Biochemist: The target is a DUF4326 domain-containing protein from Phaeodactylibacter sp.

Target sequence: MPKRIHRKTRYTKLPEGAVLVTRGSRWGNPFRLVEHGGEYTREESIRLYREYIIKKIREEPERYDLSLLRGKDLACSCKLEELCHGDVLLELANGPAFA

Starting antibody Fv: VH: DVKLVESGGGLVKPGGSLKLSCAASGFPINTPRMSWVRQTPEKRLEWVAIIEGPIQMAYYSDSVKGRFTISRDNAKNTLYLQMSSLKSEDTAMYYCTRKMRINTDVKDSMYWGQGTSVTVSS VL: DIQMTQSPASLSASVGETVTITCRASGNDKKRIAWYQQKQGKSPQLLVYNYKNSADGVPSRFSGSGSGTQYSLKINSLQPEDFGSYYCQHVEWKRTTFGGGTKLEIK

Computed backbone of the complex, before any changes:
Amino acid sequence: MPKRIHRKTRYTKLPEGAVLVTRGSRWGNPFRLVEHGGEYTREESIRLYREYIIKKIREEPERYDLSLLRGKDLACSCKLEELCHGDVLLELANGPAFA
Amino acid sequence: DVKLVESGGGLVKPGGSLKLSCAASGFPINTPRMSWVRQTPEKRLEWVAIIEGPIQMAYYSDSVKGRFTISRDNAKNTLYLQMSSLKSEDTAMYYCTRKMRINTDVKDSMYWGQGTSVTVSS
Amino acid sequence: DIQMTQSPASLSASVGETVTITCRASGNDKKRIAWYQQKQGKSPQLLVYNYKNSADGVPSRFSGSGSGTQYSLKINSLQPEDFGSYYCQHVEWKRTTFGGGTKLEIK
């Protein structure tokens, strides 16, 4: 089962085939948390990210192609015990509701 | 100090258009969630539209969806409401509002402008 | 959509009395419940957020409470400046809903 990977530093080697979904990538979460200088709680940020990324997939399907993520581990900077936009991407790319 | 000043209201015939402006000061308009709320002649408060801070992702009440567009101009620090296909039931005082967040224990509060009046009448 | 049923629609009271205004919400997220005061000719001003927390500068005679889907604003020992309209609000993460309002008038 594809899983989320905690990438502690930018220099951490990733397993072969893992995809970065960090803030610098097309998959990044623009809803910055209060603890990082934004205006969103974690719950709000993730709920908004779901709406946002579904819209992006619809509007720009070649750039936001979920097949690029299907079956792959997703690397982000969030701790594994915390909810993260990477969890939304895992669900959308690998879930039966996606089909 | 946070300040919101609405303008652009007026009298317009049914089917017409208006563009409301909200000049913001004391904060960058692209960081908080911004919204428009209207107060009808019957004194009911109705939300109209919400726009998220970091991007142009907006939500509309069912009564205005397809007719109104919320937007912002970061360079002018100004929020807009483009209204078209206006109906008599759109007659209201229109308020620009800002939502405030402090941390994960967020205050759900709104800073309100003074409003701009829109009258839709033959 | 969350509905907010506010009661009473109007209320007459004397200075010094204690009054209670209520709202029933169809959803139960206490963190998203707020109360506003609107004086004639002015925009609404926040009184209570998170259903129970007083906003900065709000007199202690105003208090909010809630149980289940029922929420209340209590005004102890009414003062002349307290007369006006009151609104409850439920804020969802991508929309907001207001109660119908309560006009508080001097008896």
């Amino acid at each position: 089962m594809p899983k989320r990977i905690h990438r502690k530093t930018r220099y951490t080697k990733l397993p072969e085939g893992a995809v970065l979904v960090t803030r610098g990538s097309r998959w990044g979460n623009p809803f910055r948390l209060v603890e990082h200088g934004g205006e969103y709680t974690r719950e709000e940020s993730i709920r908004l990210y779901r709406e946002y990324i579904i819209k992006k997939i619809r509007e720009e399907p070649e750039r936001y192609d979920l097949s690029l993520l299907r079956g792959k581990d997703l690397a982000c900077s969030c701790k594994l015990e915390e909810l993260c936009h990477g969890d939304v991407l895992l669900e959308l790319a690998n879930g039966p509701a996606f089909a | 100090d946070v300040k919101l000043v609405e303008s652009g209201g007026g009298l317009v015939k049914p089917g017409g258009s208006l563009k409301l402006s909200c000049a913001a000061s004391g904060f960058p308009i692209n960081t908080p969630r911004m919204s428009w709320v209207r107060q009808t002649p019957e004194k009911r408060l109705e939300w109209v539209a919400i726009i998220e801070g970091p991007i142009q992702m907006a939500y509309y009440s069912d009564s205005v969806k397809g007719r109104f567009t919320i937007s912002r101009d970061n360079a002018k620090n100004t929020l807009y409401l483009q209204m078209s296909s206006l109906k008599s039931e759109d007659t209201a005082m229109y308020y620009c509002t800002r939502k405030m967040r402090i941390n994960t224990d967020v205050k759900d509060s709104m800073y309100w402008g003074q409003g701009t009046s829109v009258t839709v009448s033959s | 959509d969350i509905q907010m049923t506010q009661s009473p629609a109007s209320l007459s009271a004397s200075v010094g009395e204690t009054v209670t205004i209520t709202c029933r919400a169809s959803g139960n997220d206490k963190k998203r419940i707020a109360w506003y005061q609107q004086k004639q000719g002015k925009s609404p001003q926040l009184l209570v957020y998170n259903y129970k927390n007083s906003a900065d500068g709000v007199p202690s005679r105003f208090s909010g409470s809630g149980s289940g889907t029922q929420y209340s604003l209590k005004i102890n020992s009414l003062q002349p400046e307290d007369f006006g309209s009151y609104y409850c609000q439920h804020v969802e993460w991508k929309r907001t809903t207001f109660g119908g309002g309560t006009k508080l008038e001097i008896k």

Structural biologist: Every structure and outcome here is a computed prediction, and none reflects a measured affinity.

Biochemist: Numbering the heavy chain (HC) and light chain (LC) each sequentially, what does HC M100K do?

Structural biologist: The modelled interface deteriorates. The replacement adds positive charge to CDR-H3, but neither antibody is placed reliably on the target, so contacts cannot explain why.

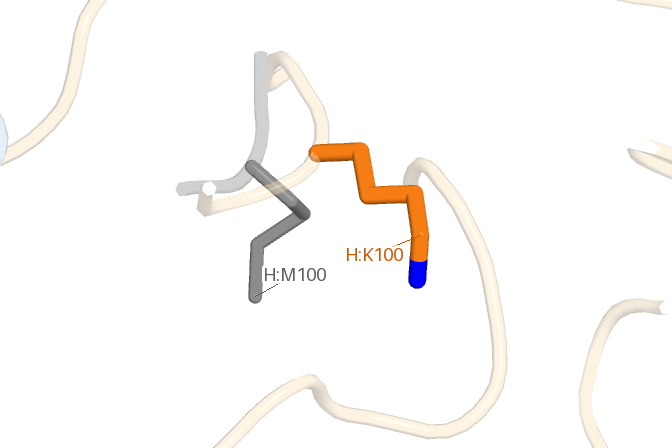
HC M100K, with the old side chain gray and the new orange; target residues, blue in other close-ups, are too distant to appear. The close-ups each come from a single predicted structure, whose polar contacts are dashed; a bond that most other predictions lack is treated as absent in the text.

Biochemist: What about HC P32R, P54H and V106Q together?

Structural biologist: This mutant is computed to be unfavorable. All three HC loops become more polar, and the binding position remains uncertain. The starting design stays.

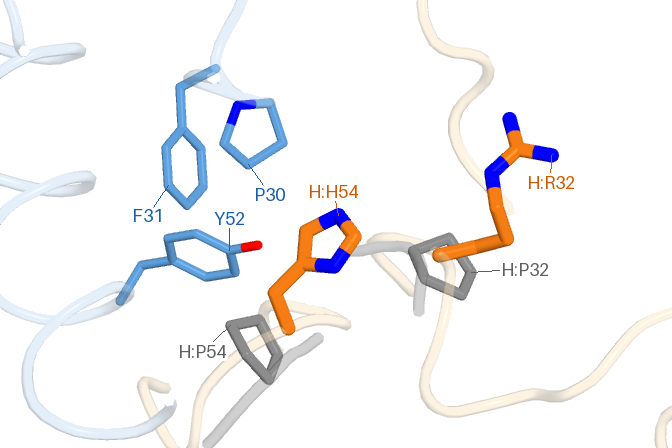
HC P54H and P32R near target P30, F31 and Y52, with the old binder laid onto the new pose.

Biochemist: And HC E52L?

Structural biologist: The modelled interface improves, making this the current lead. The antibody now adopts a defined pose, with the CDR-H2 leucine against target F31 and L48. That hydrophobic patch probably accommodates leucine more readily than a charged glutamate.

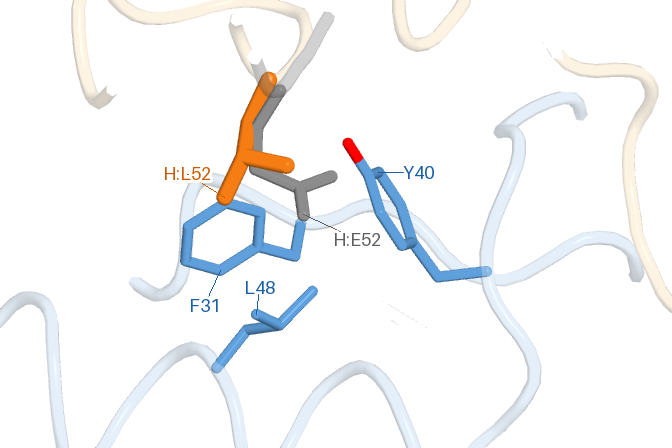
HC E52L with target F31, Y40 and L48.

Biochemist: How do HC T31A, L52F and R101E fare?

Structural biologist: The modelled interface deteriorates sharply, leaving no dependable pose. In the current lead, HC T31 meets target E39, while HC R101 lies against target V34 and E39 and forms a backbone hydrogen bond to the latter. Glutamate might repel that acid, or phenylalanine crowd the leucine's site, but the effects are inseparable.

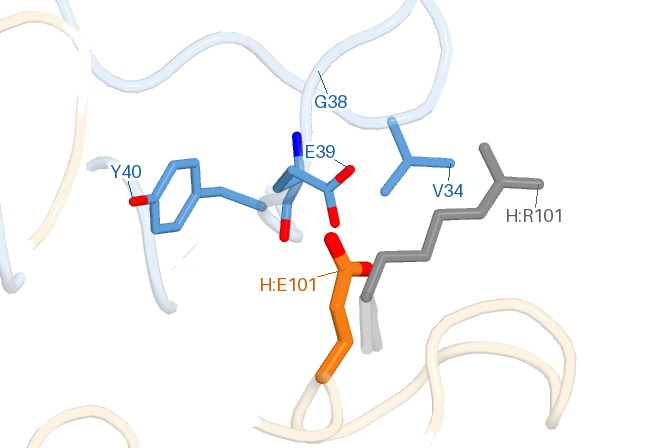
HC R101E laid onto the earlier pose, beside target V34, E39 and Y40.

Biochemist: What happens with HC L52E and R101W?

Structural biologist: They are computed to be strongly unfavorable, and placement is again uncertain. The leucine facing target F31 and L48 reverts to glutamate, while the positive charge near target E39 disappears. The reversion could suffice, so tryptophan's own effect is unclear.

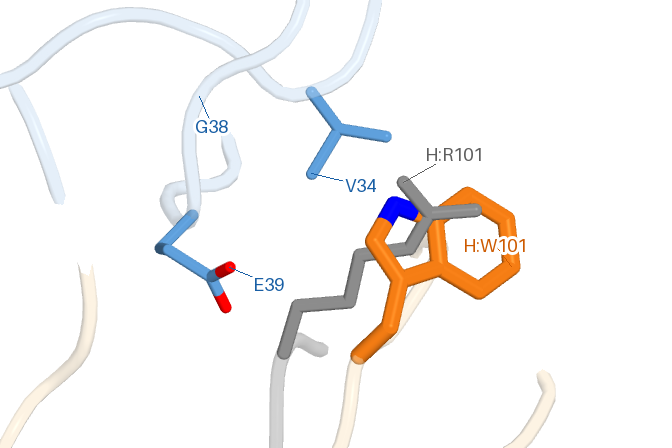
HC R101W laid onto the earlier pose, beside target V34, G38 and E39.

Biochemist: And HC G53A?

Structural biologist: The modelled interface is essentially unchanged, and the current lead stays. Both residues hydrogen-bond through the backbone to target Y40, so the extra methyl seems to add little.

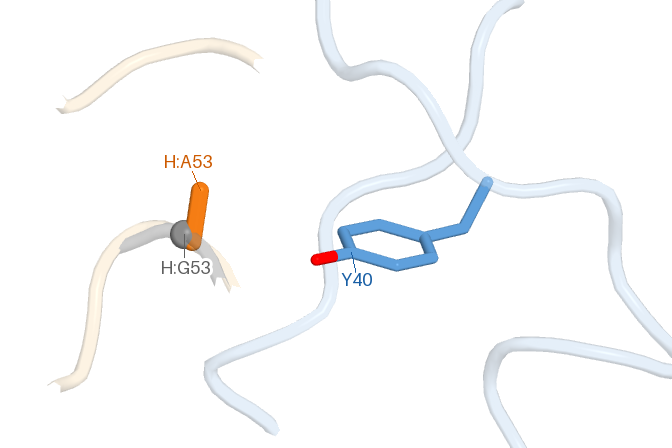
HC G53A with target Y40.

Biochemist: What about HC P54G and I102L with LC W93P?

Structural biologist: The modelled interface deteriorates greatly, and the pose becomes unreliable. Beforehand, HC P54 rests on target P30, HC I102 has no consistent partner, and LC W93 in CDR-L3 covers target E44, R47, L48 and E51. Removing one proline and introducing another may reshape both contacting loops.

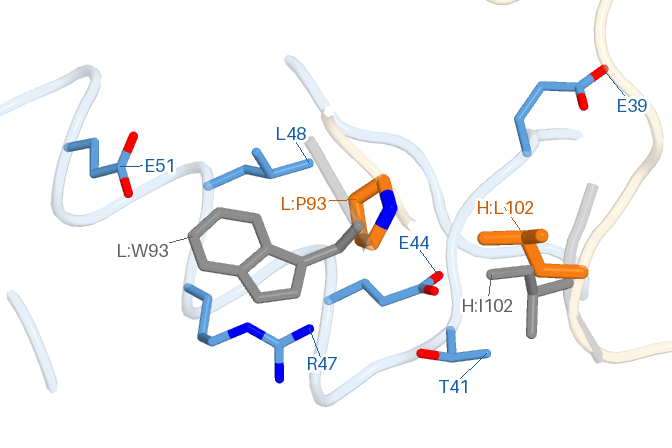
LC W93P and HC I102L with target E39, E44, R47, L48 and E51.

Biochemist: How does HC I55F do?

Structural biologist: It is computed to be highly unfavorable. The CDR-H2 isoleucine nestles against target P30, F31 and Y52, whereas the mutant has no settled placement. A rigid aromatic ring is probably too bulky here.

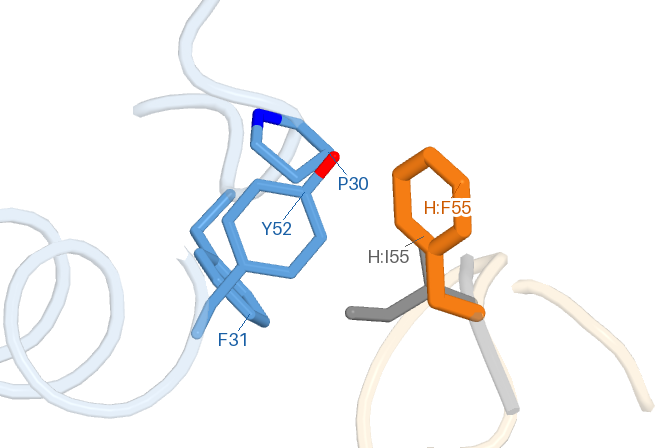
HC I55F with target P30, F31 and Y52.

Biochemist: And HC R33N with I55M?

Structural biologist: The modelled interface deteriorates. Methionine keeps isoleucine's partners. In CDR-H1, asparagine hydrogen-bonds to target Y40, but gives up arginine's packing there, its salt bridge to target E44 and its bond to the target E39 backbone. CDR-H2 also loosens, with HC L52, G53 and P54 losing target F31, Y40 and P30, respectively.

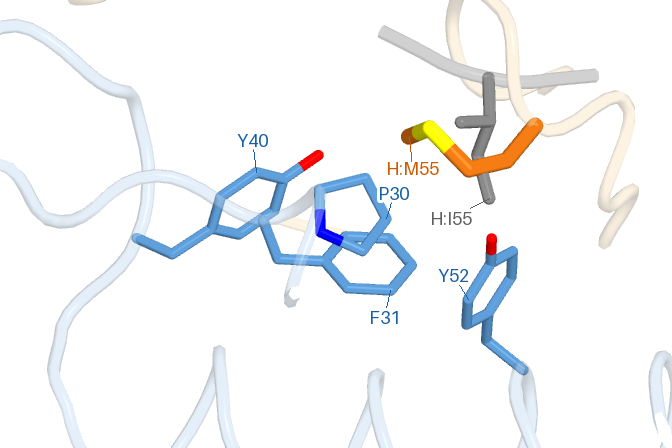
HC I55M with target P30, F31, Y40 and Y52.

Biochemist: What do HC G53P and I55T with LC W93V give?

Structural biologist: This mutant is computed to be favorable and becomes the current lead. Proline keeps the backbone bond to target Y40, and threonine retains target P30, F31 and Y52. Valine keeps target E44 and L48, exchanging R47 and E51 for Y40. HC R33 loses its contacts, so the gain is not obvious; a stiffer CDR-H2 or smaller side chains may help.

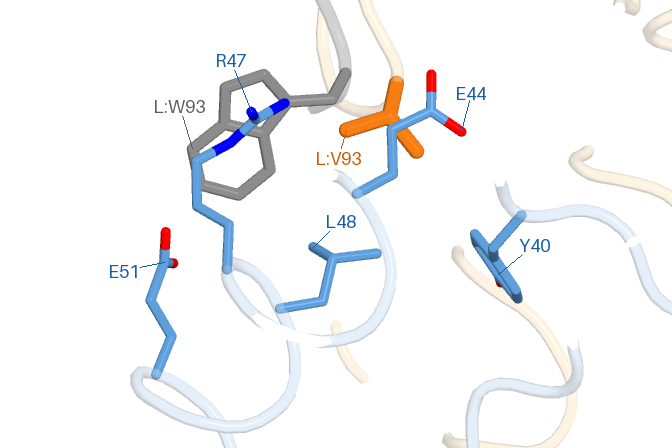
LC W93V with target Y40, E44, R47, L48 and E51.

Biochemist: What about HC M57S?

Structural biologist: The modelled interface deteriorates. Methionine reaches from CDR-H2 to target F31 and Y52, while serine makes no lasting contact. Losing that hydrophobic cover apparently outweighs HC R33 regaining target E39 and E44, and HC P54 reaching target F31.

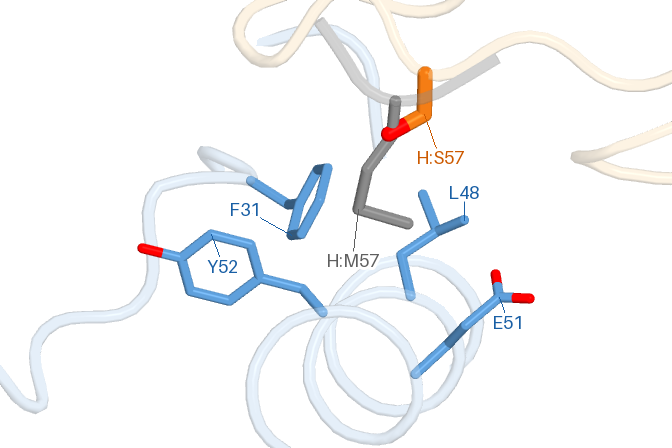
HC M57S with target F31, L48, E51 and Y52.

Biochemist: And HC Y59F and R101G with LC V93S?

Structural biologist: Together they are computed to be unfavorable. Phenylalanine lacks tyrosine's hydroxyl and loses the hydrogen bond to target E51, and glycine loses target V34. Serine hydrogen-bonds to target E44 but abandons Y40 and L48. HC R33 recovers its contacts, while LC R32 loses its salt bridge to target E44. No single replacement can take the blame.

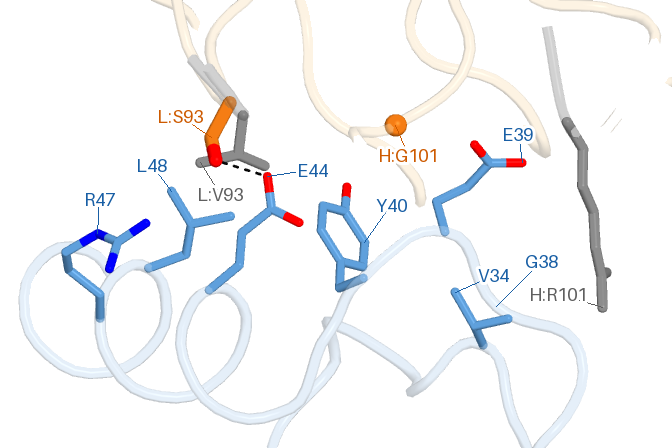
LC V93S and HC R101G with target V34, E39, Y40, E44 and L48.

Biochemist: How about HC P32T and Y59N with LC K94R?

Structural biologist: The modelled interface deteriorates. HC position 32 still only grazes target E39, and the LC arginine preserves lysine's contact with target L48 and salt bridge to E51. Asparagine, however, loses tyrosine's hold on target E51, and HC L52 leaves target L48. Those losses plausibly outweigh new packing by HC R33 and M57.

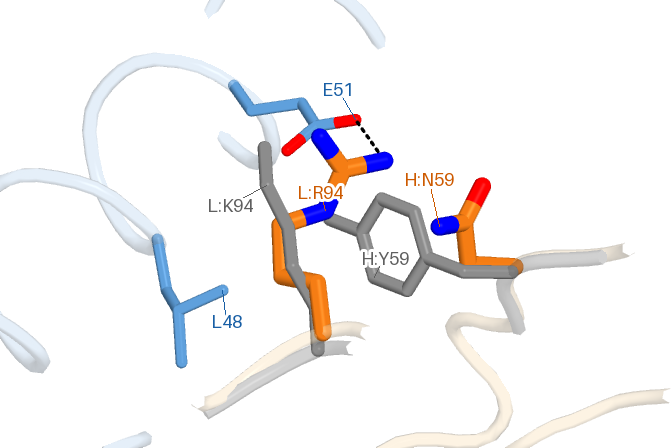
LC K94R and HC Y59N with target L48 and E51.

Biochemist: What does LC E92D do?

Structural biologist: The modelled interface improves, and this becomes the current lead. The CDR-L3 glutamate has no regular partner, whereas aspartate forms a salt bridge with target R47. The shorter side chain presumably positions the same charge better. HC Y59 also gains contact with target L48, and HC T104 with target V34.

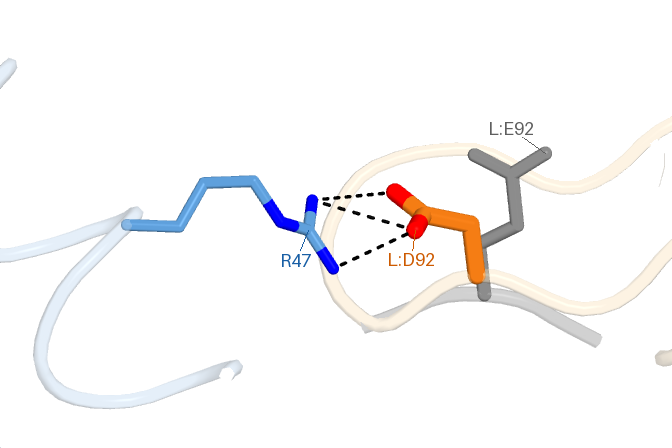
LC E92D with target R47.

Biochemist: And HC P54G alone?

Structural biologist: It is computed to be strongly unfavorable. Glycine loses proline's contact with target P30, HC P53 loses its bond to target Y40, and HC R101 and T104 leave target V34. Such widespread losses suggest that this proline holds CDR-H2 in a shape that also helps seat CDR-H3.

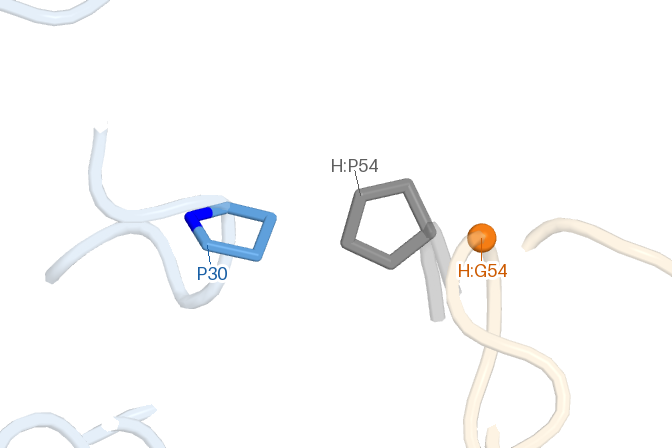
HC P54G with target P30.

Biochemist: What about HC P53Y, M57H and N103V?

Structural biologist: The modelled interface deteriorates severely, with no trustworthy pose. Previously, the proline bonds to target Y40, the methionine covers target F31 and Y52, and the asparagine just brushes target V34. Added bulk and polarity in CDR-H2 could be responsible, though nothing isolates the cause.

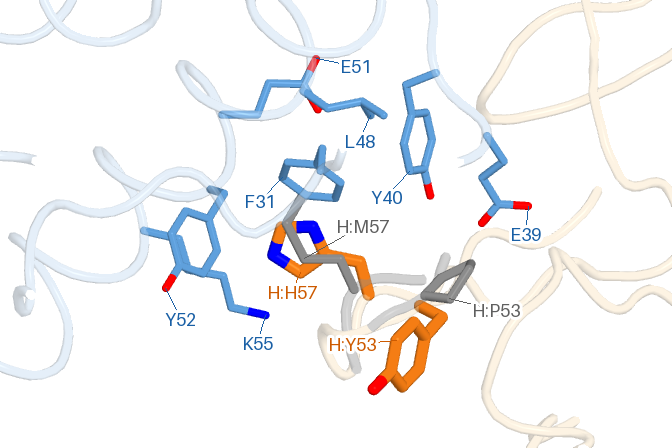
HC M57H and P53Y with target F31, Y40, L48 and Y52.

Biochemist: How do HC Q56D and M100R fare?

Structural biologist: The pair is computed to be favorable and joins the current lead. HC position 56 has no stable contact either way, while arginine turns methionine's glancing contact with target E39 into a salt bridge. That is the likelier contributor, though it is not isolated. Lysine there is unfavorable in the starting design, so the benefit may require arginine's geometry or an established pose.

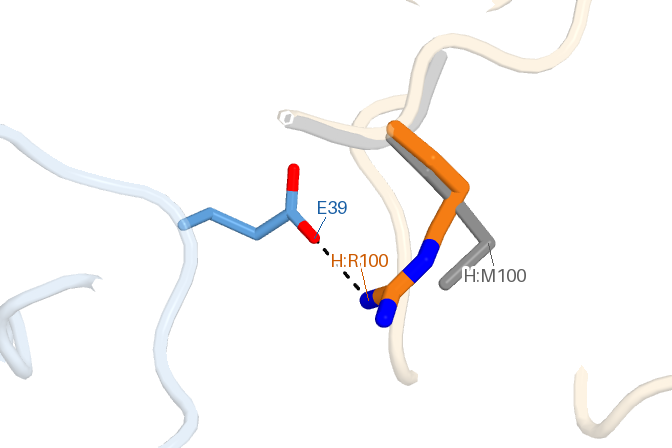
HC M100R with target E39.

Biochemist: And HC T104R?

Structural biologist: It is computed to be about neutral and is not kept. The CDR-H3 arginine retains threonine's contact with target V34 and adds a salt bridge to target E35, while HC R101 bonds to the target E39 backbone. LC R32 loses its bridge to target E44, perhaps cancelling those gains.

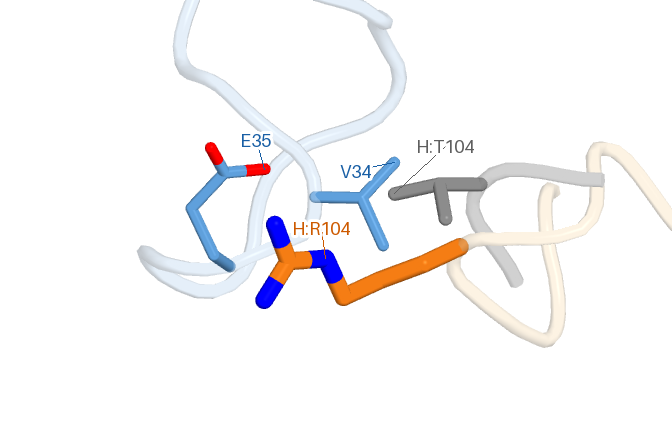
HC T104R with target V34 and E35.

Biochemist: Which design is best overall?

Structural biologist: The one carrying HC E52L, G53P, I55T, Q56D and M100R with LC E92D and W93V. Its modelled interface improves greatly over the start and is predicted with confidence.

Its sequence: VH: DVKLVESGGGLVKPGGSLKLSCAASGFPINTPRMSWVRQTPEKRLEWVAIILPPTDMAYYSDSVKGRFTISRDNAKNTLYLQMSSLKSEDTAMYYCTRKRRINTDVKDSMYWGQGTSVTVSS VL: DIQMTQSPASLSASVGETVTITCRASGNDKKRIAWYQQKQGKSPQLLVYNYKNSADGVPSRFSGSGSGTQYSLKINSLQPEDFGSYYCQHVDVKRTTFGGGTKLEIK

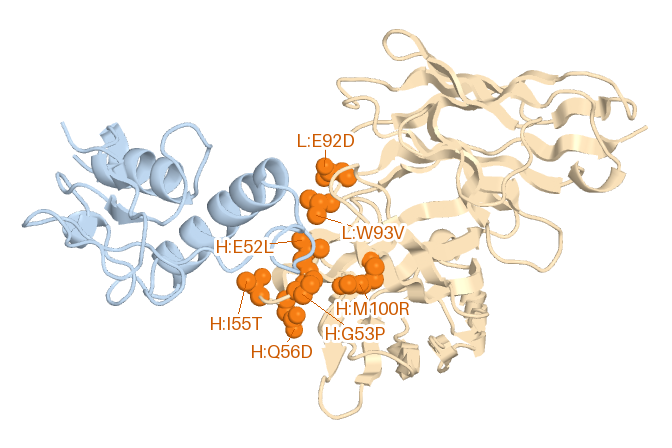
The final complex, with the target pale blue, the binder pale orange and side chains differing from the start as orange spheres.

Biochemist: What does this target want from a binder?

Structural biologist: The predictions favor a snug CDR-H2 against target P30, F31, L48 and Y52. That means leucine at HC 52, proline at HC 54, a compact residue such as threonine at HC 55 and methionine's reach at HC 57. HC P53 supplies a backbone bond to target Y40, HC Y59 a hydrogen bond to target E51, and LC V93 further nonpolar packing.

Around this, they favor complementary charges: HC R33 and R100 for target E39, HC R101 and LC R32 for target E44, LC K30 for target E43, LC K94 for target E51, and LC D92 for target R47. An extra salt bridge does not always help, however.

They disfavor glutamate at HC 52, glycine at HC 54, phenylalanine at HC 55 and serine at HC 57. Replacing HC R33, Y59 or R101 also looks risky, although that evidence comes only from combined replacements.